# Reshaping a minibinder against a YdhG-like protein

The target is a YdhG-like domain-containing protein from Microbacteriaceae.

Target sequence: MPDQTETFSADERKAMKTRAAELKKRENGDAEVRKIIDVMTDEEQAIALRIHEAILEQVPQLQPKLRYGQPAYYLDGTVLCFFMAASKYKTASSIFGFDDATRVRDGDMWPSSYAIQNLSTADEKRLLDLVKRAAG

Starting binder: SEKRARLDAMSPEARAVFYYLKEQVLNGMNALGVYFELGRAAARGIMSEEDADFLFDALANQDEDLFN

Predicted structure:
């Protein structure tokens, strides 16, 4: 019975199992979302992949998951924001939106979604700032 | 058709949501509107996530088979 064998309370063991399950779920969701991004048009991939990777890096509390066959990002089991590829849904441009836009309030006016033709570095930062605010 | 058969196999409540949303799409509802309405229907238990995914694709793209 070595002391390196850690003795954890029931609460600590539950927390460790929960964290491990969350990491595995995030890894699986990342893979599934990347598969869908891979079959988008080149223009859509450029936008979707940059957003996807930026969210995974900068907003680690979000879990990537497909919703309606498209990238979505969940906070505590509830969808927070999502991407809709233009070619899939025959829209003029791809859309990135928030399920509950009140989470991105900024004074008296705030976005519920963006139509994205191209994503500049400044626009990517602006978008990620909103995602961070929505995530809390 | 295969898509028609899948729709016909859904509950009466789920089919009613489809026909309501089909009318809204024909009157100008966009894919974002469909996204939110089907999300609400699935959250209420009216249909499975898989059926909502099928209907979303059909409504957002105005599927030729289901829109005639």
């Amino acid at each position: 019975m070595p002391d390196q064998t850690e003795t954890f309370s029931a609460d600590e063991r539950k927390a460790m199992k929960t964290r491990a399950a969350e990491l595995k779920k995030r890894e699986n969701g990342d893979a599934e979302v990347r598969k869908i991004i891979d079959v988008m048009t080149d223009e859509e991939q450029a936008i979707a992949l940059r957003i996807h990777e930026a969210i995974l890096e900068q907003v680690p509390q979000l879990q990537p998951k497909l919703r309606y066959g498209q990238p979505a990002y969940y906070l505590d089991g509830t969808v927070l924001c999502f991407f809709m590829a233009a070619s899939k849904y025959k829209t003029a441009s791809s859309i990135f939106g928030f399920d509950d836009a009140t989470r991105v309030r900024d004074g008296d006016m705030w976005p519920s979604s963006y139509a994205i033709q191209n994503l500049s570095t400044a626009d990517e930062k602006r978008l990620l700032d909103l995602v961070k605010r929505a995530a809390g | 058709s295969e898509k028609r058969a899948r729709l016909d196999a859904m509950s009466p409540e789920a089919r009613a949501v489809f026909y309501y949303l089909k009318e809204q799409v024909l009157n100008g509802m966009n894919a974002l509107g469909v996204y939110f309405e089907l999300g609400r229907a699935a959250a209420r238990g009216i249909m499975s996530e898989e059926d909502a995914d099928f209907l979303f694709d059909a409504l957002a793209n105005q599927d030729e088979d289901l829109f005639n």

Every structure and effect here is predicted; none comes from measurement.

## Binder helices 3 and 4

Problem. The starting binder is the first template. Its Leu32 rests on target Phe82 and Met84, and its Phe56 on target Tyr68, Met84 and Tyr89. Do lysine in place of Leu32 and glutamine in place of Phe56 weaken or strengthen predicted binding?

Solution. They weaken it, and no reliable pose emerges. Polar groups probably suit this hydrophobic patch poorly, though either swap could be responsible.

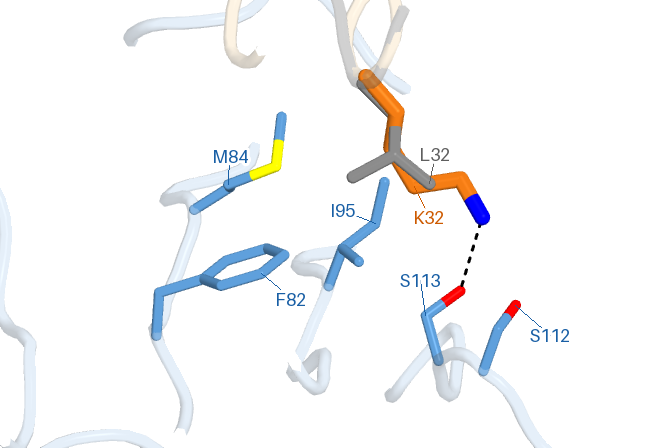
Lysine in place of Leu32 near target Phe82 and Met84, with the old side chain gray, the new orange and target residues blue. Each close-up shows one of several predicted models, with close polar atoms joined by dashes; the text counts only contacts that most of the models share.

Problem. The backbone of binder Gly39 hydrogen-bonds to target Tyr68, which binder Glu49 grazes. With isoleucine in place of Gly39 and phenylalanine in place of Glu49, does predicted binding go down?

Solution. Yes, it goes down, and the binder's placement becomes uncertain. The added bulk may crowd the tyrosine.

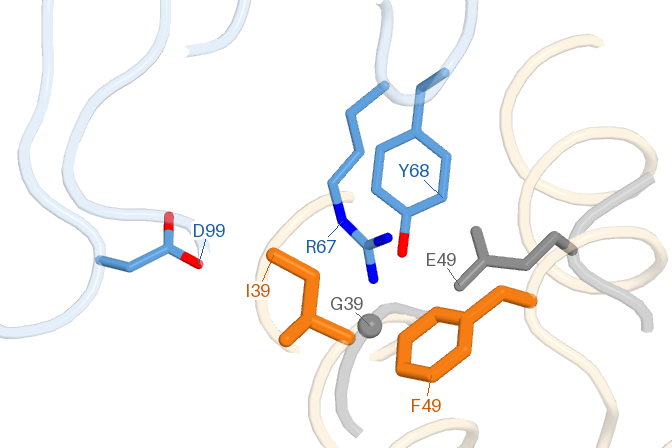
Isoleucine in place of Gly39 and phenylalanine in place of Glu49, with target Arg67, Tyr68 and Asp99.

Problem. Binder Leu38 only brushes target Tyr68. Would glutamine in place of Leu38 be expected to bind any differently from the template?

Solution. Yes, more weakly, with no dependable pose. So light a contact hardly explains this; leucine may also support the binder's own fold.

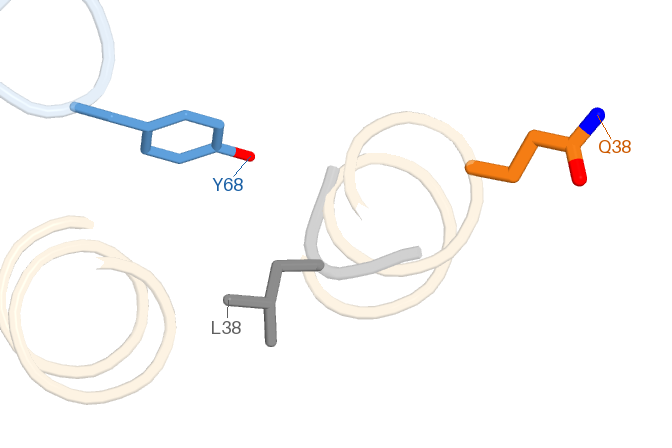
Glutamine in place of Leu38, overlaid on the template's pose beside target Tyr68.

Problem. Binder Phe36 lies against target Phe82 and Asp99, while Leu38 still skims target Tyr68. Do arginine in place of Phe36 and isoleucine in place of Leu38 weaken or strengthen modelled binding?

Solution. They strengthen it greatly, and this design becomes the template. Arg36 hydrogen-bonds to the backbone of target Phe98 and Ser112, and Ile38 settles against Tyr68. Binder Ala31 gains contact with target Tyr89, although Gly39 loses its hydrogen bond. Arginine's long reach and hydrogen-bond donors plausibly suit exposed backbone carbonyls, but the swaps share the credit.

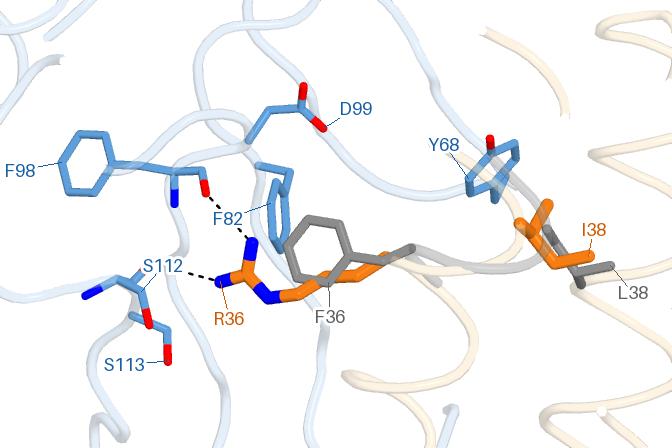
Arginine in place of Phe36 and isoleucine in place of Leu38, with target Tyr68, Phe82, Phe98 and Ser112.

Problem. Binder Asp53 now leans on target Tyr68, and Phe56 on target Tyr68 and Tyr89. With serine in place of Asp53 and methionine in place of Phe56, does predicted binding drop?

Solution. No, it rises, and both swaps enter the template. The new residues keep the same partners, while binder Tyr35 loses a hydrogen bond to target Arg67. The contacts do not explain the gain. Flexible methionine may fit the rings better, or serine may avoid the cost of burying a charge.

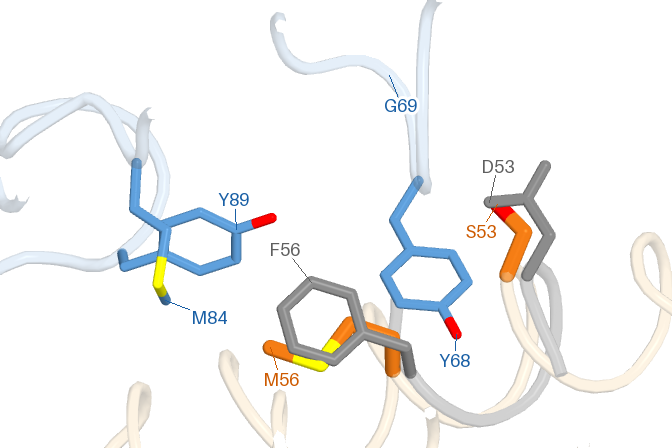
Methionine in place of Phe56 and serine in place of Asp53, with target Tyr68, Met84 and Tyr89.

## Around the target's aromatic patch

Problem. Binder Tyr35 spans target Arg67, Tyr68, Phe82 and Met84; binder Arg36 bonds to the target backbone. Would leucine in place of Tyr35 and histidine in place of Arg36 change predicted binding?

Solution. No, it is essentially unchanged, and the template stays. Leu35 keeps tyrosine's partners, while His36 trades the backbone bonds for contact with Phe82. Binder Leu32 gains target Met84, and binder Ala52 loses Tyr68. Hydrophobic packing may compensate for the missing bonds.

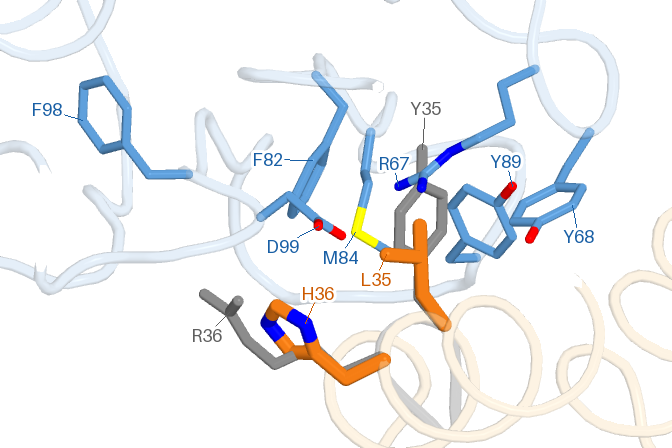
Leucine in place of Tyr35 and histidine in place of Arg36, with target Arg67, Tyr68, Phe82 and Met84.

Problem. Binder Ala31 touches target Tyr89, and binder Met56 touches both Tyr68 and Tyr89. Do glutamate in place of Ala31 and lysine in place of Met56 weaken or strengthen computed binding?

Solution. They weaken it sharply, leaving no trustworthy pose. Both bring charge to a ring previously met by nonpolar groups, where shedding water is probably costly.

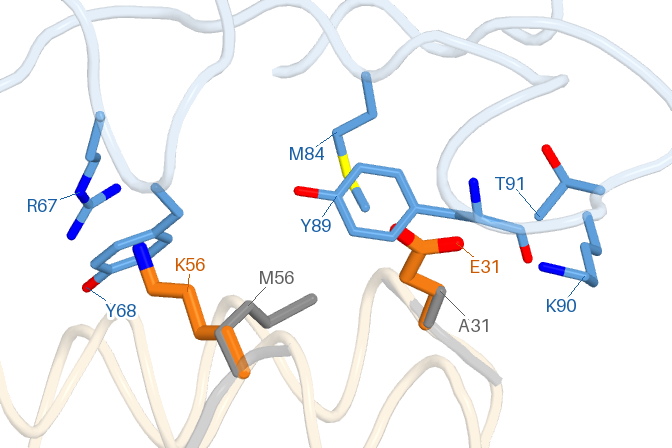
Lysine in place of Met56 and glutamate in place of Ala31, overlaid on the template's pose near target Tyr68 and Tyr89.

Problem. Binder Ala31 sits on target Tyr89, and Gly39 lightly meets target Arg67 and Tyr68. With tyrosine in place of Ala31 and aspartate in place of Gly39, does predicted binding fall?

Solution. Yes, steeply, and the pose is unresolved. Either small residue may occupy a space too tight for its replacement.

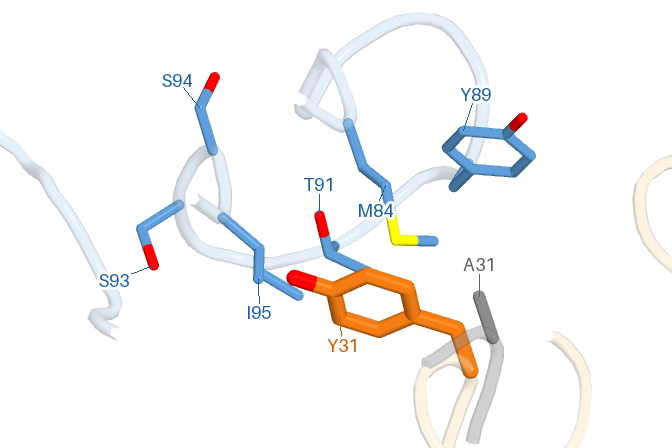
Tyrosine in place of Ala31, overlaid on the template's pose near target Met84, Tyr89 and Ile95.

Problem. Binder Leu32 nestles against target Phe82 and Ile95, and Ala52 against target Tyr68. Would aspartate in place of Leu32 and asparagine in place of Ala52 alter expected binding?

Solution. Yes, it is much weaker. Both keep their neighbours, and Asp32 adds a hydrogen bond to target Ser113. Binder Arg36 gains Phe82 and Gly39 regains its bond to Tyr68, but Ala31 leaves Tyr89. The new bonds probably cannot repay putting polar groups against hydrophobic surfaces.

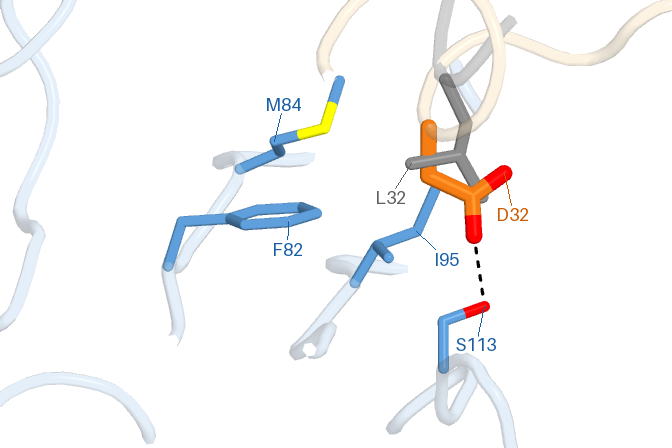
Aspartate in place of Leu32, with target Phe82, Ile95 and Ser113.

Problem. Binder Leu32 contacts target Phe82 and Ile95, while binder Asp57 forms a salt bridge with target Lys88. Do tyrosine in place of Leu32 and glutamate in place of Asp57 weaken or strengthen predicted binding?

Solution. They weaken it. Glu57 preserves the bridge, and Tyr32 extends its contacts to target Ser113. However, binder Arg36 loses its bond to target Ser112, and Ser53 leaves Tyr68. The larger ring may nudge the binder out of position.

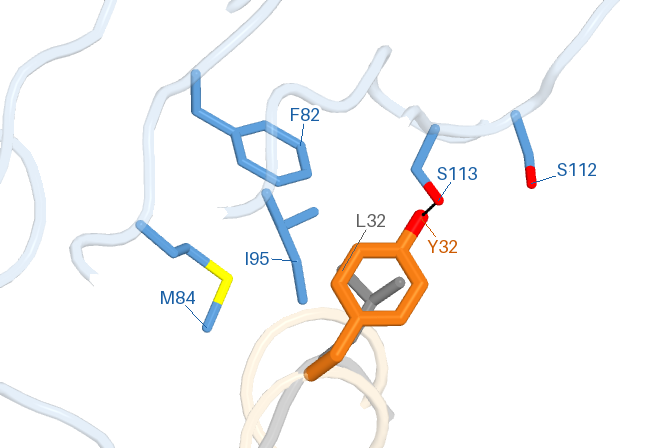
Tyrosine in place of Leu32, with target Phe82, Ile95, Ser112 and Ser113.

Problem. Binder Arg36 reaches the backbone of target Phe98 and Ser112. With serine in place of Arg36, does modelled binding go down?

Solution. Yes, a long way. Ser36 makes no lasting contact with the target. It appears too short either to bond as arginine does or to pack as histidine does.

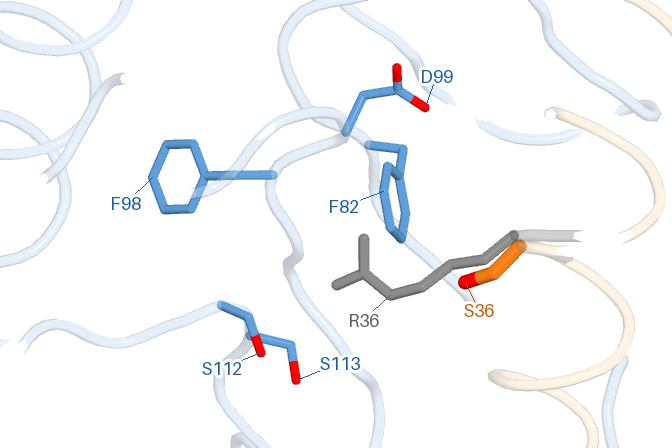
Serine in place of Arg36, with target Phe82, Phe98 and Ser112.

Problem. Binder Tyr35 covers target Arg67, Tyr68, Phe82 and Met84, and Ala52 also meets Tyr68. Would threonine in place of Tyr35 and serine in place of Ala52 make any difference to predicted binding?

Solution. Yes, it is far weaker, without a credible pose. Threonine probably leaves much of the patch uncovered, and serine adds polarity beside the ring.

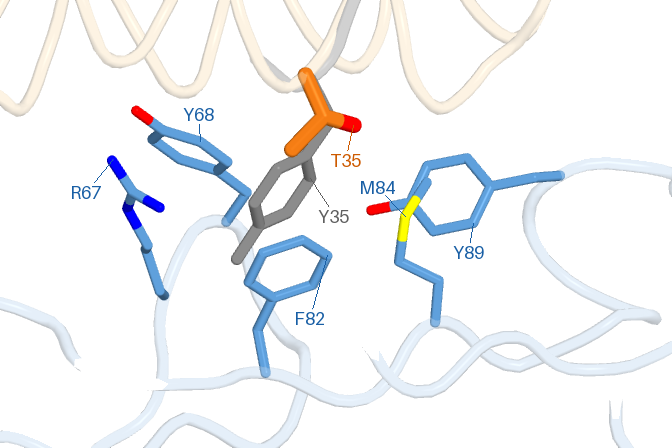
Threonine in place of Tyr35, overlaid on the template's pose near target Arg67, Tyr68, Phe82 and Met84.

Problem. Binder Leu32 abuts target Phe82 and Ile95, and Ala52 abuts target Tyr68. Do tryptophan in place of Leu32 and isoleucine in place of Ala52 weaken or strengthen computed binding?

Solution. They weaken it severely, and no convincing pose remains. Both sites stay hydrophobic, so excess size is the likelier problem at one or both.

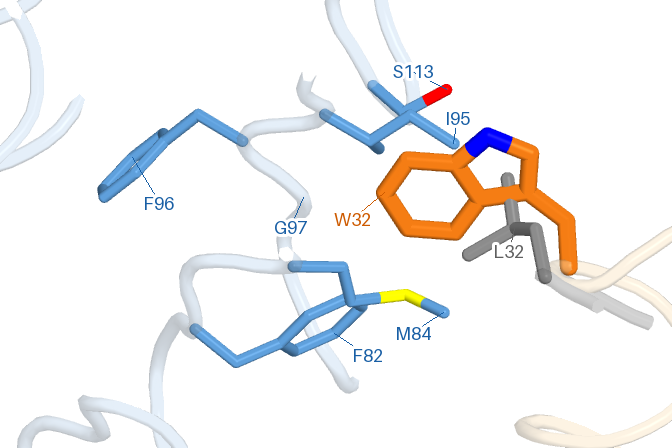
Tryptophan in place of Leu32, overlaid on the template's pose near target Phe82, Met84 and Ile95.

Problem. The template's Leu32 spans target Phe82 and Ile95. With only alanine in place of Leu32, does predicted binding decline?

Solution. Yes, greatly. Ala32 touches Phe82 but misses Ile95, and binder Ala31 loses target Tyr89. Binder Gly39 bonds to Tyr68 again and Asn61 meets target Lys90, without making up the loss. This isolated swap suggests that leucine's volume is needed to fill the site.

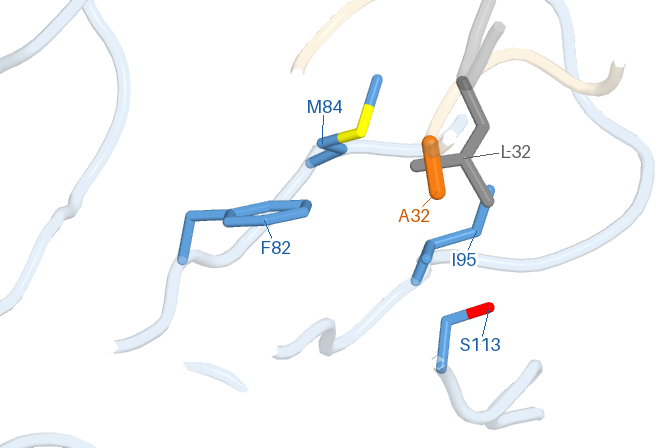
Alanine in place of Leu32, with target Phe82, Met84 and Ile95.

Problem. Binder Tyr35 lies across target Arg67, Tyr68, Phe82 and Met84. Would asparagine in place of Tyr35 shift expected binding?

Solution. Yes, it is much weaker. Asn35 hydrogen-bonds to Arg67 and still touches the others, while binder Ala52 loses Tyr68. Since leucine is tolerated alongside His36, hydrophobic bulk seems to matter more here than a hydrogen bond.

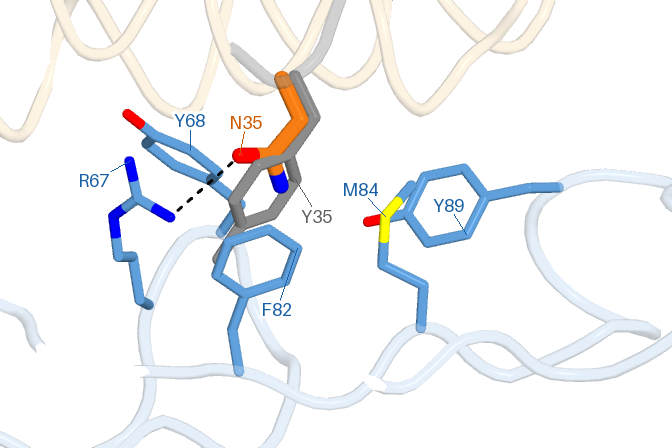
Asparagine in place of Tyr35, with target Arg67, Tyr68, Phe82 and Met84.

## Beside target Tyr68 and Lys88

Problem. Binder Ala52 rests on target Tyr68, and Asp57 pairs with target Lys88. Do leucine in place of Ala52 and leucine in place of Asp57 weaken or strengthen predicted binding?

Solution. They weaken it drastically, and the binder cannot be placed with confidence. Leu57 cannot form a salt bridge, and Leu52 may crowd the tyrosine; their effects are not separable.

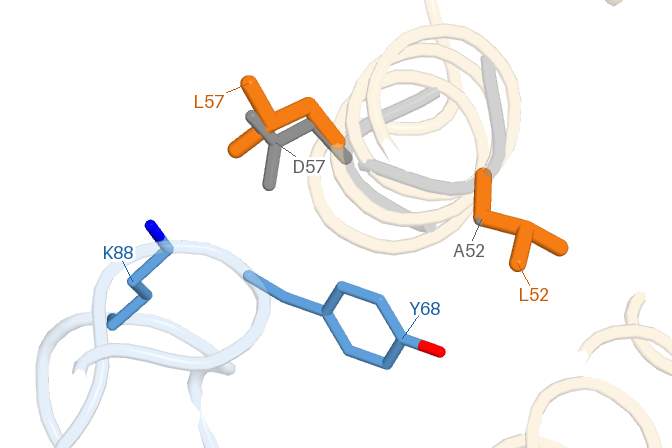
Leucine in place of Asp57 and of Ala52, overlaid on the template's pose near target Tyr68 and Lys88.

Problem. Binder Gly39 grazes target Arg67 and Tyr68. With threonine in place of Gly39, does modelled binding go down?

Solution. Yes, even though Thr39 hydrogen-bonds to Tyr68 and binder Tyr35 recovers its bond to Arg67. The contacts leave this unexplained, but the earlier isoleucine and aspartate designs also fit the idea that there is little room here.

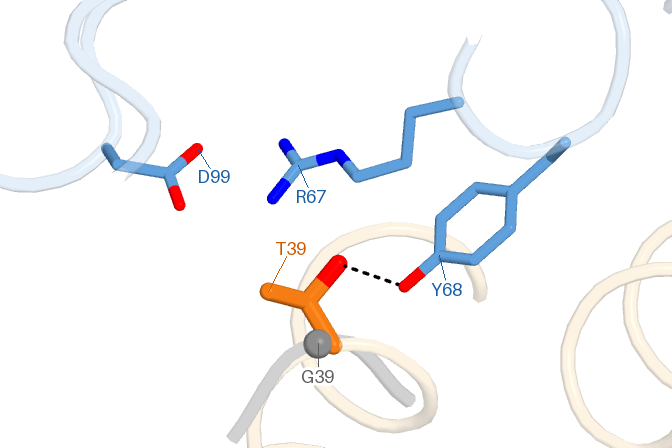
Threonine in place of Gly39, with target Arg67, Tyr68 and Asp99.

Problem. Binder Ala52 touches target Tyr68, while Asn61 skims target Lys88 and Lys90. Would aspartate in place of Ala52 and aspartate in place of Asn61 affect predicted binding?

Solution. Yes, it is weaker. Asp52 stays against Tyr68, and Asp61 merely brushes Lys88. Binder Glu49 gains a salt bridge to target Lys65, but Ser53 loses Tyr68. Charge beside the ring may carry a cost that Asp61, finding no salt bridge, does not offset.

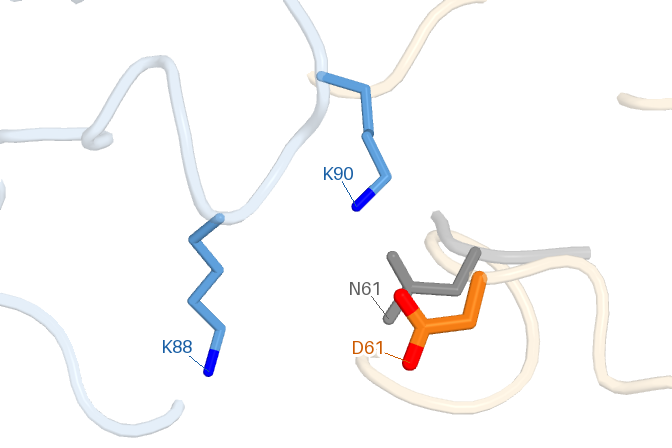
Aspartate in place of Asn61, with target Lys88 and Lys90.

Problem. Binder Asn61 has only glancing contact with target Lys88 and Lys90. Does leucine in place of Asn61 weaken or strengthen predicted binding?

Solution. It strengthens it, and the swap is kept. Leu61 lies against target Tyr89, probably extending the nonpolar cover that binder Ala31, Met56 and Ala60 give that ring.

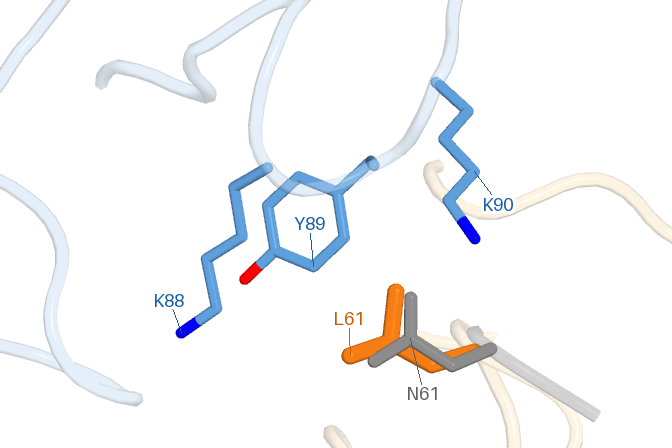
Leucine in place of Asn61, with target Lys88, Tyr89 and Lys90.

## The whole interface

This last design is the best overall, carrying Arg36, Ile38, Ser53, Met56 and Leu61. It has a confidently modelled interface and is predicted to bind far better than the start.

Final binder: SEKRARLDAMSPEARAVFYYLKEQVLNGMNALGVYREIGRAAARGIMSEEDASFLMDALALQDEDLFN

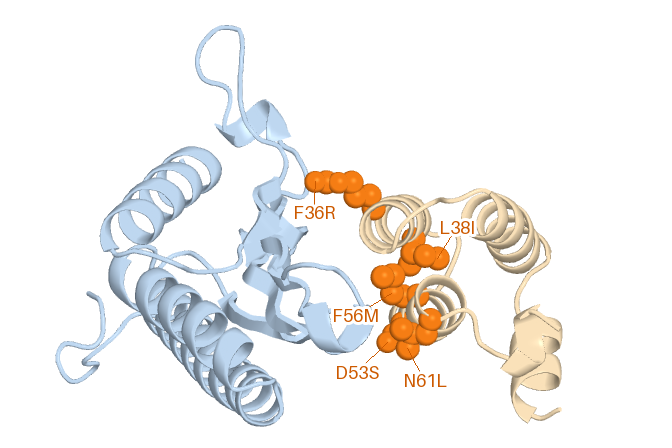
The final complex, with the target pale blue, the binder pale orange and the changed side chains as orange spheres.

The predictions favor well-fitted hydrophobic cover of the target's aromatic patch. Binder position 32 suits leucine against target Phe82 and Ile95. Position 35 needs a substantial, largely nonpolar side chain across target Tyr68, Phe82 and Met84. Binder Ile38, Ser53 and Met56 surround Tyr68, while Met56, Ala60 and Leu61 cover Tyr89.

The favored polar contacts are binder Arg36 to the backbone of target Phe98 and Ser112, and binder Asp57 to target Lys88. The final model also pairs binder Glu49 with target Lys65.

The predictions favor keeping binder positions 31, 39 and 52 small, although the evidence for 31 and 52 comes only from paired swaps. They argue against charges on the hydrophobic patch, resizing Leu32, short side chains at 35 or 36, and giving up packing to gain a hydrogen bond.